Reshaping a minibinder against the CheD surface

The binder covered a broad surface of the probable bacterial chemoreceptor glutamine deamidase CheD: a stretch of loops and strands under its first helix, and an exposed strand edge beside its tail. Hydrophobic patches there were interspersed with lysine and arginine side chains.

Target sequence: MNSKSTLIPLLPVGLPSKGRDAAQSPGGISTVYLHAGQLFAASTPSVVTTVLGSCVAVGLWNPFLKVGGVNHYLLPFRTGKNETSARFGDVAIHSLIEKVLNLGGMKTDLRAKIFGGACVVKEMKGNSENLGLKNVEVARRLLQEEGIPVMIEDVGGAQGRKLVFHVNEGVAWVKLLGGRKPAPVKEGE

Starting binder, 64 residues: MDISGLSPEELALYEIKELEKIDEELDKQYGPVPEPESNETAKKPYDQQKKEFKKQGLWPKYPP

Co-folded model of the target and the binder:
Amino acid sequence: MNSKSTLIPLLPVGLPSKGRDAAQSPGGISTVYLHAGQLFAASTPSVVTTVLGSCVAVGLWNPFLKVGGVNHYLLPFRTGKNETSARFGDVAIHSLIEKVLNLGGMKTDLRAKIFGGACVVKEMKGNSENLGLKNVEVARRLLQEEGIPVMIEDVGGAQGRKLVFHVNEGVAWVKLLGGRKPAPVKEGE
Amino acid sequence: MDISGLSPEELALYEIKELEKIDEELDKQYGPVPEPESNETAKKPYDQQKKEFKKQGLWPKYPP
């Protein structure tokens, strides 16, 4: 019954709203869980959570207008020129830039952060298919080509990440996944 | 678990599912991640934030 290719609508809360009369949130801050292949951008206070293995998330924000967004892509490049899916890095990065610019401001105002790109499956480590590294490199290259400074990278390694990103302030928190489990009876030594 | 034969995209999705399980286990053990708008920890200097979040199994806040 529960499908894992969940159809989370592309309905970003706070994309250029036609008005300020959107449903009022009691807490004042929207929280969004972002799935692979999705994008989110908002001008209203919003926090995005996403989990990253070899995937990469780019956080992008305008510190002057306090607007921003985040993506989550799985593969570095689209397979054909007509592909519009944000599961591909080249599509997702350009789409994120456009969505944030649609909230106002100029591209020269934007700042970026890059997260993810781990190698969590050891069978793929060091081989011709280093997906995490390729995903990181596409973000570095495209953001540089767009003239958008990357303020922080937290990428690579062997552990996955939970990213929490405040799109308005460009603040990020990262929890490493695969941390030490509680010690078993080893301590009996 | 048999991950041989998965495409790169399928592997990436499999990774996420496994990591979500780990996240849930860590939340049960150490508590959930504090809200980013929590003004107490989020207002502190970065080095202090890193120390406090590390105790909770979290990783440091990245300032703008």

All structures and binding effects described here were predicted by computation, not measured in a laboratory. Each variant was compared with the parent sequence, the best design up to that point, and was discarded unless stated otherwise. Substitutions always refer to the binder, and because they came in groups, explanations of their effects are inferences.

1. P8->M + D23->F + P34->S + K61->F was disfavored by the calculation. Binder D23 had formed salt bridges with target K162 and K175. Phenylalanine touched more residues but could not pair with either charge, a likely cost that the new contact between binder M8 and target L131 did not offset.

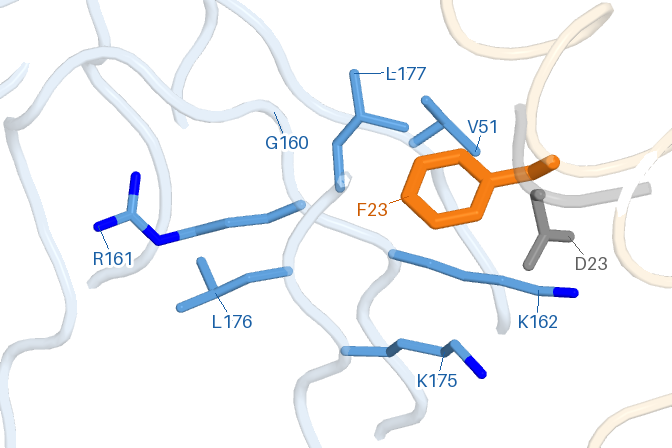
D23->F near target V51, K162, K175 and L177, with the old side chain gray, the new one orange and target residues blue. Only one of the repeated predictions is pictured each time, with dashes for its possible hydrogen bonds; the text goes by what most predictions agree on, which may be fewer bonds.

2. E9->D + L13->F + P34->A + Y62->R ranked far lower, and no reliable binding arrangement emerged. In the parent, binder Y62 had nestled against target F115, I152 and V174 and hydrogen-bonded to D154, while binder E9 paired with target R87. Disturbing either site may have contributed.

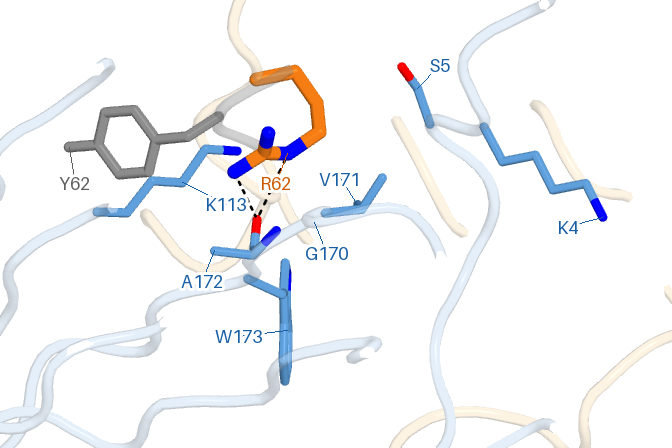
Y62->R with target K113, V171, A172 and W173.

3. S38->P + Y46->F + P60->K was predicted to strengthen binding and became the parent sequence. The binder shifted, and K60 took over from its neighbor W59 a backbone hydrogen bond to target V174. Unlike proline, lysine has a backbone NH, which may suit pairing with a strand edge. Binder W59 gained contacts with target K162, V164 and W173, whereas positions 38 and 46 made no lasting contact.

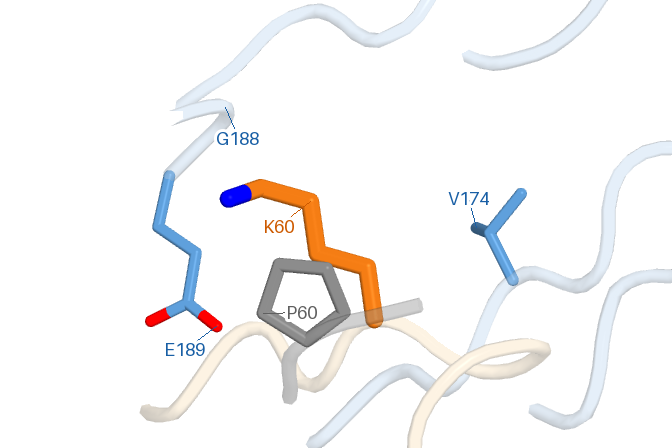
P60->K beside target V174.

4. L26->F + L58->F + K60->E + P64->E came out behind in the prediction. Both binder leucines had rested against target K175, but in a shifted arrangement the phenylalanines only grazed it. Binder E60 kept the backbone hydrogen bond, and position 64 traded target V171 for target W61.

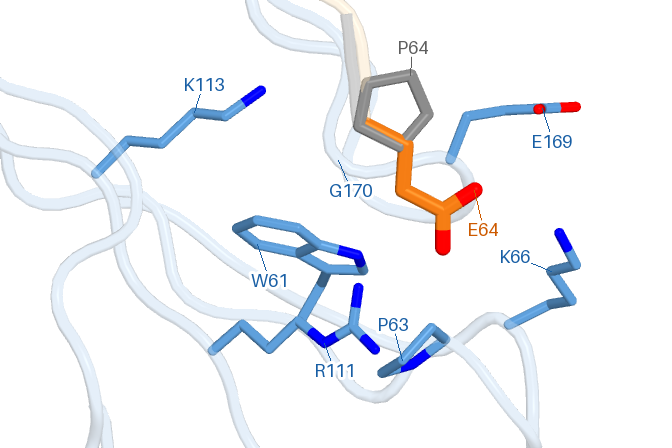
P64->E near target W61, K113 and E169.

5. P8->Q + E9->R + L19->Y was computed to be strongly unfavorable. Binder position 9 lost its salt bridge and instead brought a positive charge close to target R87, a plausible penalty. Binder Y19 reached more residues and hydrogen-bonded to the backbone of target G160, but gave up leucine's contact with target V51.

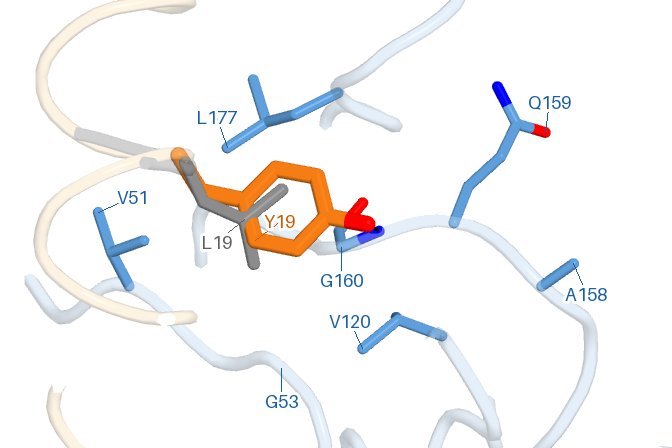
L19->Y among target V51, G53, V120, G160 and L177.

6. A12->G + E15->Q + I22->T + L58->V ranked lower. Binder Q15 preserved the hydrogen bonds to target S54. The other three substitutions shortened side chains and loosened contact with target L74, L177 and K175, respectively, suggesting a loss of packing. Glycine also tends to destabilize helices.

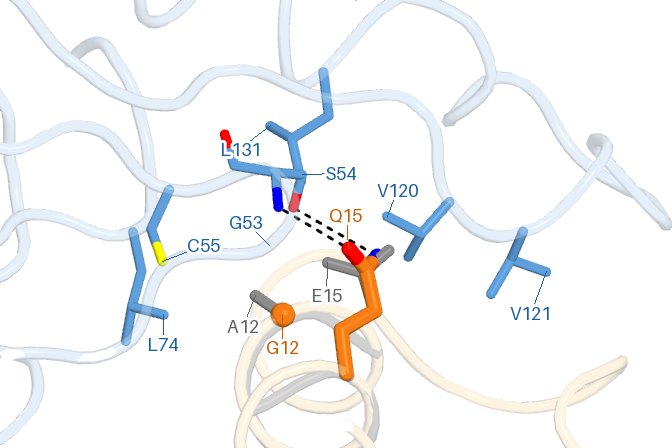
E15->Q and A12->G near target S54, L74, V120 and V121.

7. I22->T + D23->L + K61->F was predicted to weaken binding. Binder L23 still touched target K162 but formed neither salt bridge, and binder T22 lost target L177. A new salt bridge between binder K60 and target D154 was apparently not enough to compensate.

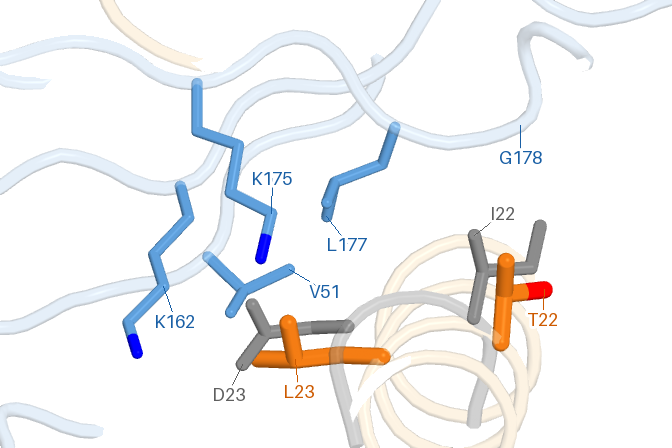
D23->L and I22->T near target K162, K175, L177 and G178.

8. The calculation disfavored E20->V + L58->F + W59->L + Y62->N. The binder shifted, and F58 took over the contacts of W59. Valine at position 20 could not hydrogen-bond to target Y33. Binder N62 made polar contacts with target K113 and A172, but lacked the ring that had lain against target F115 and I152.

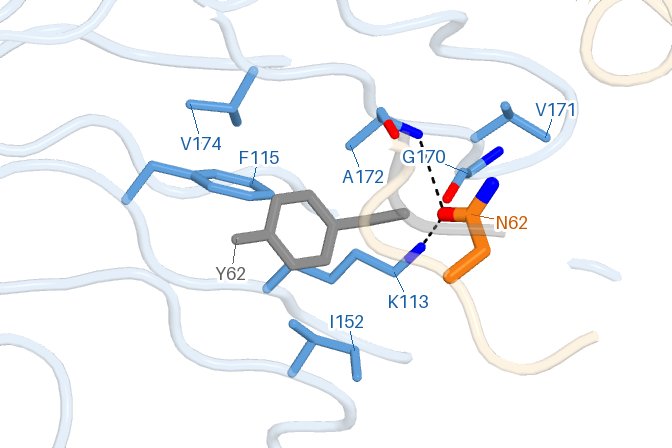
Y62->N with target K113, F115, I152 and A172.

9. A12->L + E20->L + D23->R + Y62->L came out far behind in the prediction, which produced no trustworthy complex. The variant removed the groups that had bonded to target Y33 and D154, and reversed the charge that had faced target K162 and K175. Without dependable contacts, these costs could not be separated.

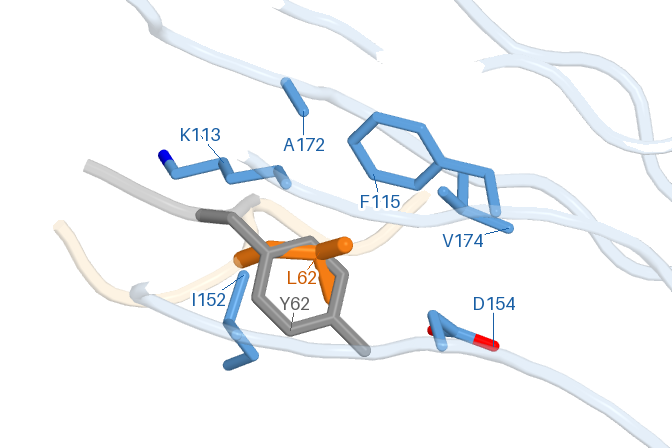
Y62->L with target F115, I152, D154 and V174.

10. E9->W + L26->Y + L58->W was computed to be unfavorable. Binder W9 lay against target L74 and R87, but the salt bridge was gone. Binder Y26 lost contact with target K175, while W58 merely kept it, so the added bulk seemed to buy little.

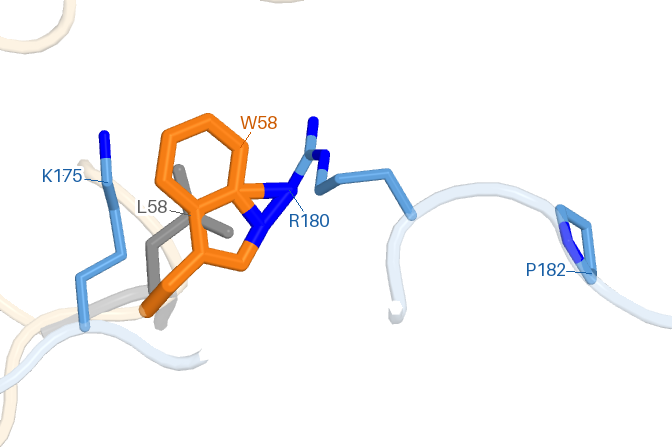
L58->W near target K175, R180 and P182.

11. A12->Q + E15->I + P34->R + L58->I ranked lower. The binder adopted a different placement, in which I15 lacked glutamate's hydrogen bonds to target S54 and Q12 met target T79 instead of L74. Those polar bonds may have helped to position the first helix.

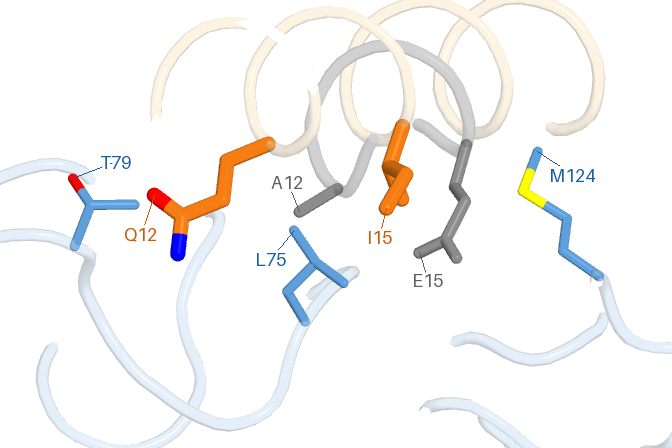
A12->Q and E15->I near target L75, T79 and M124, with the old binder overlaid on the new placement.

12. E9->D + D23->K + L58->F + K61->R was predicted to weaken binding greatly. The binder docked differently, and neither D9 nor K23 held a lasting contact. Aspartate may have been too short to reach target R87, and lysine was a poor electrostatic match for target K162 and K175.

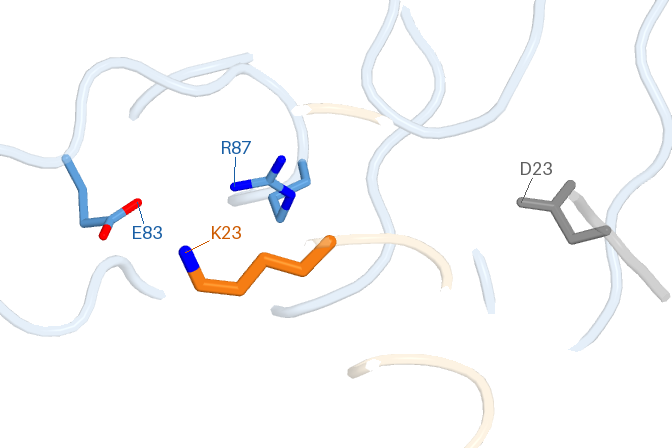
D23->K with target E83 and R87, the old binder being overlaid on the new placement.

13. P8->I + L13->D + W59->K + P63->A was strongly disfavored by the calculation. As the binder shifted, I8 gained contacts and D13 exchanged target L74 for a salt bridge with target R87. Binder K59 made a backbone hydrogen bond to target V174 but lost tryptophan's broad contact with target K162, V164 and W173, possibly the larger effect.

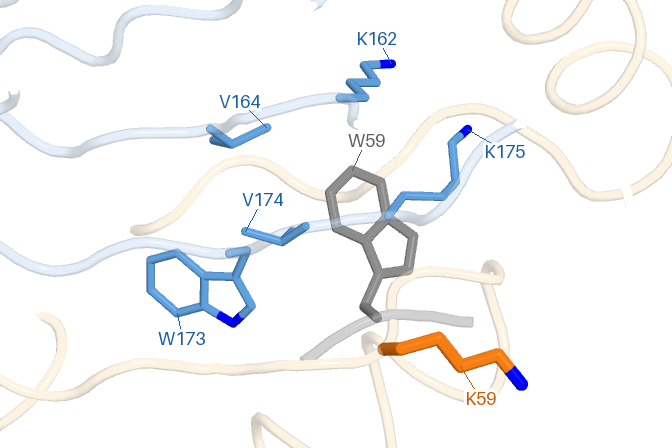
W59->K beside target K162, V164, W173, V174 and K175.

14. I3->L + Y14->F + E20->Q + P45->Y ranked far higher and became the parent sequence. Binder L3 kept target V121, Q20 kept the hydrogen bond to target Y33, and F14 made no lasting contact. With a shift of the binder, its Y45 and P36 met target I29, P36 also reached target T31, and binder A42 touched target P45. This extended interface could explain the gain, though no substitution was tested alone.

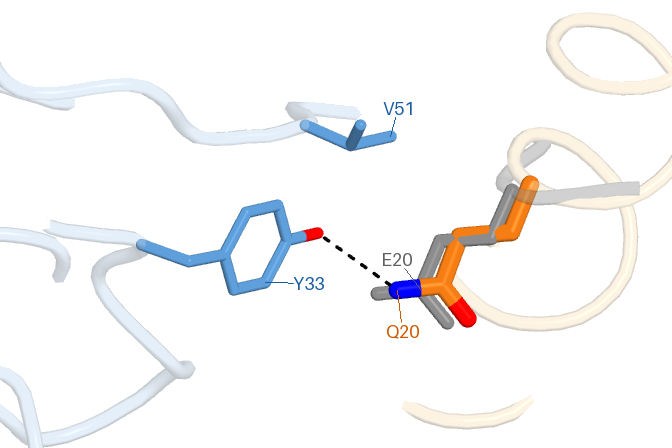
E20->Q beside target Y33 and V51.

15. A12->F + L58->Y + K60->R was computed to be very unfavorable. Binder F12 touched many more residues, yet L13 lost target L74 and Q20 lost target V51, as though the ring had displaced the helix. Binder R60 paired with target D154 but also approached the like charge of target R161.

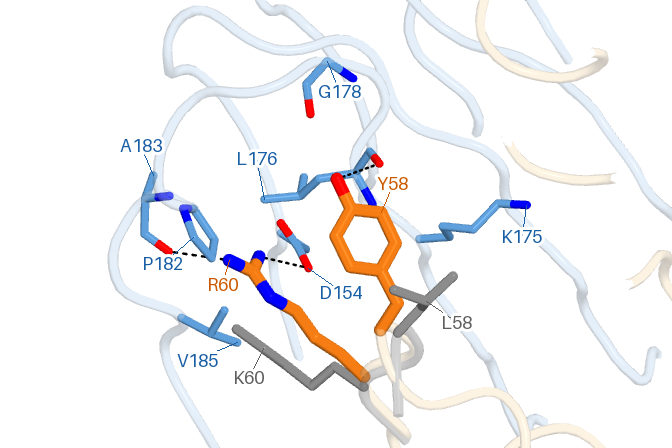
K60->R and L58->Y near target D154, K175, L176 and P182.

16. L11->K + A12->I + L13->I + Y62->R came out far behind in the prediction. Binder R62 retained none of tyrosine's contacts, and K11 and I13 only brushed target M124 and L74. The binder also shifted, losing the contacts of its P36 and Y45 with target I29.

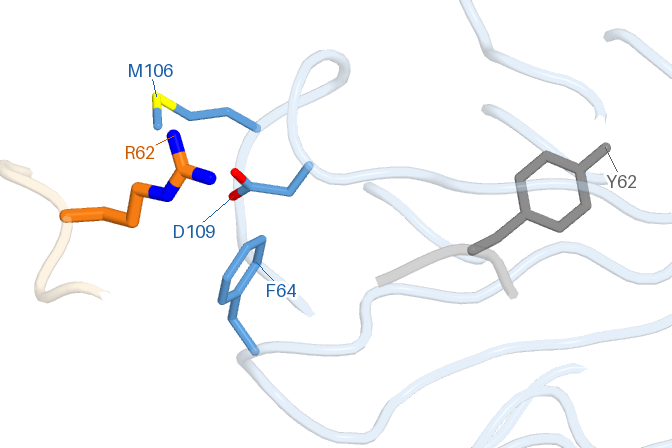
Y62->R with target F64, M106 and D109, the old binder being overlaid on the new placement.

17. F14->W + Q20->L + P38->S ranked much lower. Binder L20 still touched target V51 but could not hydrogen-bond to target Y33, and binder W14 gained target V121. The lost bond and the more flexible loop may both have mattered, but the contacts did not fully explain so large a drop.

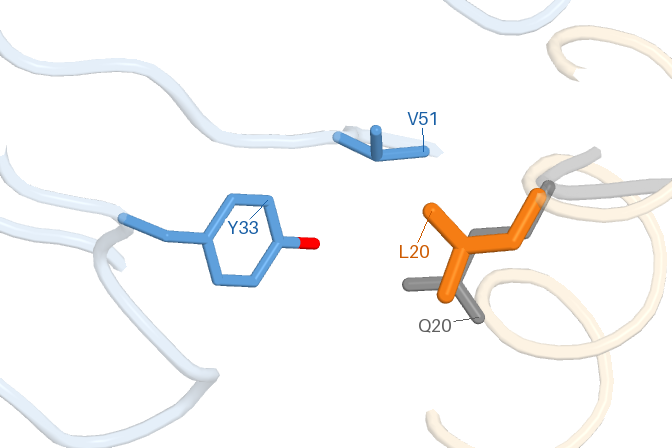
Q20->L beside target Y33 and V51.

18. L26->D + L58->Y + P64->D left predicted binding about unchanged, and the parent sequence was kept. Binder D26 and Y58 gave up close contact with target K175, and D64 sat near the like charge of target E169. Binder D23 lost its salt bridge to target K175 while D27 gained one to target K162. Losses and gains may have balanced, and neither leucine appeared essential.

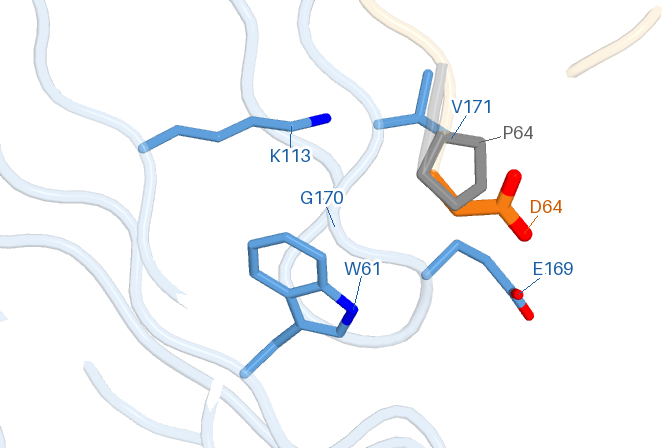
P64->D near target W61, K113, E169 and V171.

The best design was variant 14, which also carried the substitutions of variant 3. It ranked far higher than the starting binder, with a confidently predicted interface.

Final sequence: MDLSGLSPEELALFEIKELQKIDEELDKQYGPVPEPEPNETAKKYFDQQKKEFKKQGLWKKYPP

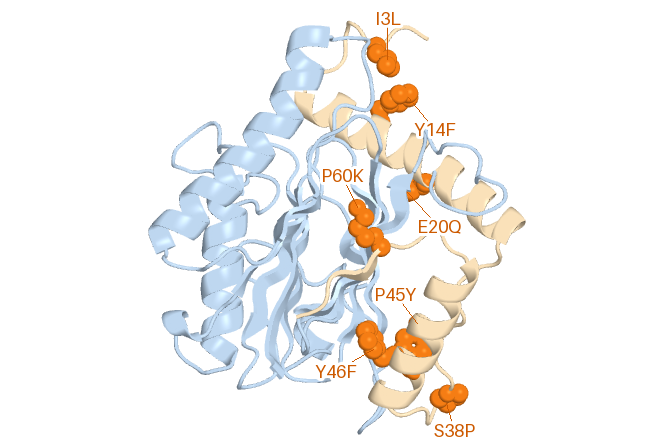
The final complex, with the target pale blue, the binder pale orange and side chains that differ from the start as orange spheres.

Along the first helix, the predictions favored acidic side chains facing the target's positive charges: binder E9 at target R87, and binder D23 and D27 at target K162 and K175. They favored hydrogen-bonding side chains at binder position 15, for target S54, and position 20, for target Y33, where neutral glutamine served. Between these, they favored a small alanine at position 12 and aliphatic residues at 13, 19 and 22.

Further along the binder, the predictions favored Y45 against target I29, W59 across target V164 and W173, a backbone at position 60 able to bond with target V174, and Y62 against target F115, I152 and D154. They disfavored every variant that replaced W59 or Y62, put a positive charge at 9 or 23, made 15 or 20 hydrophobic, or enlarged 12. Since these substitutions never came alone, the recurring patterns were better guides than any single variant.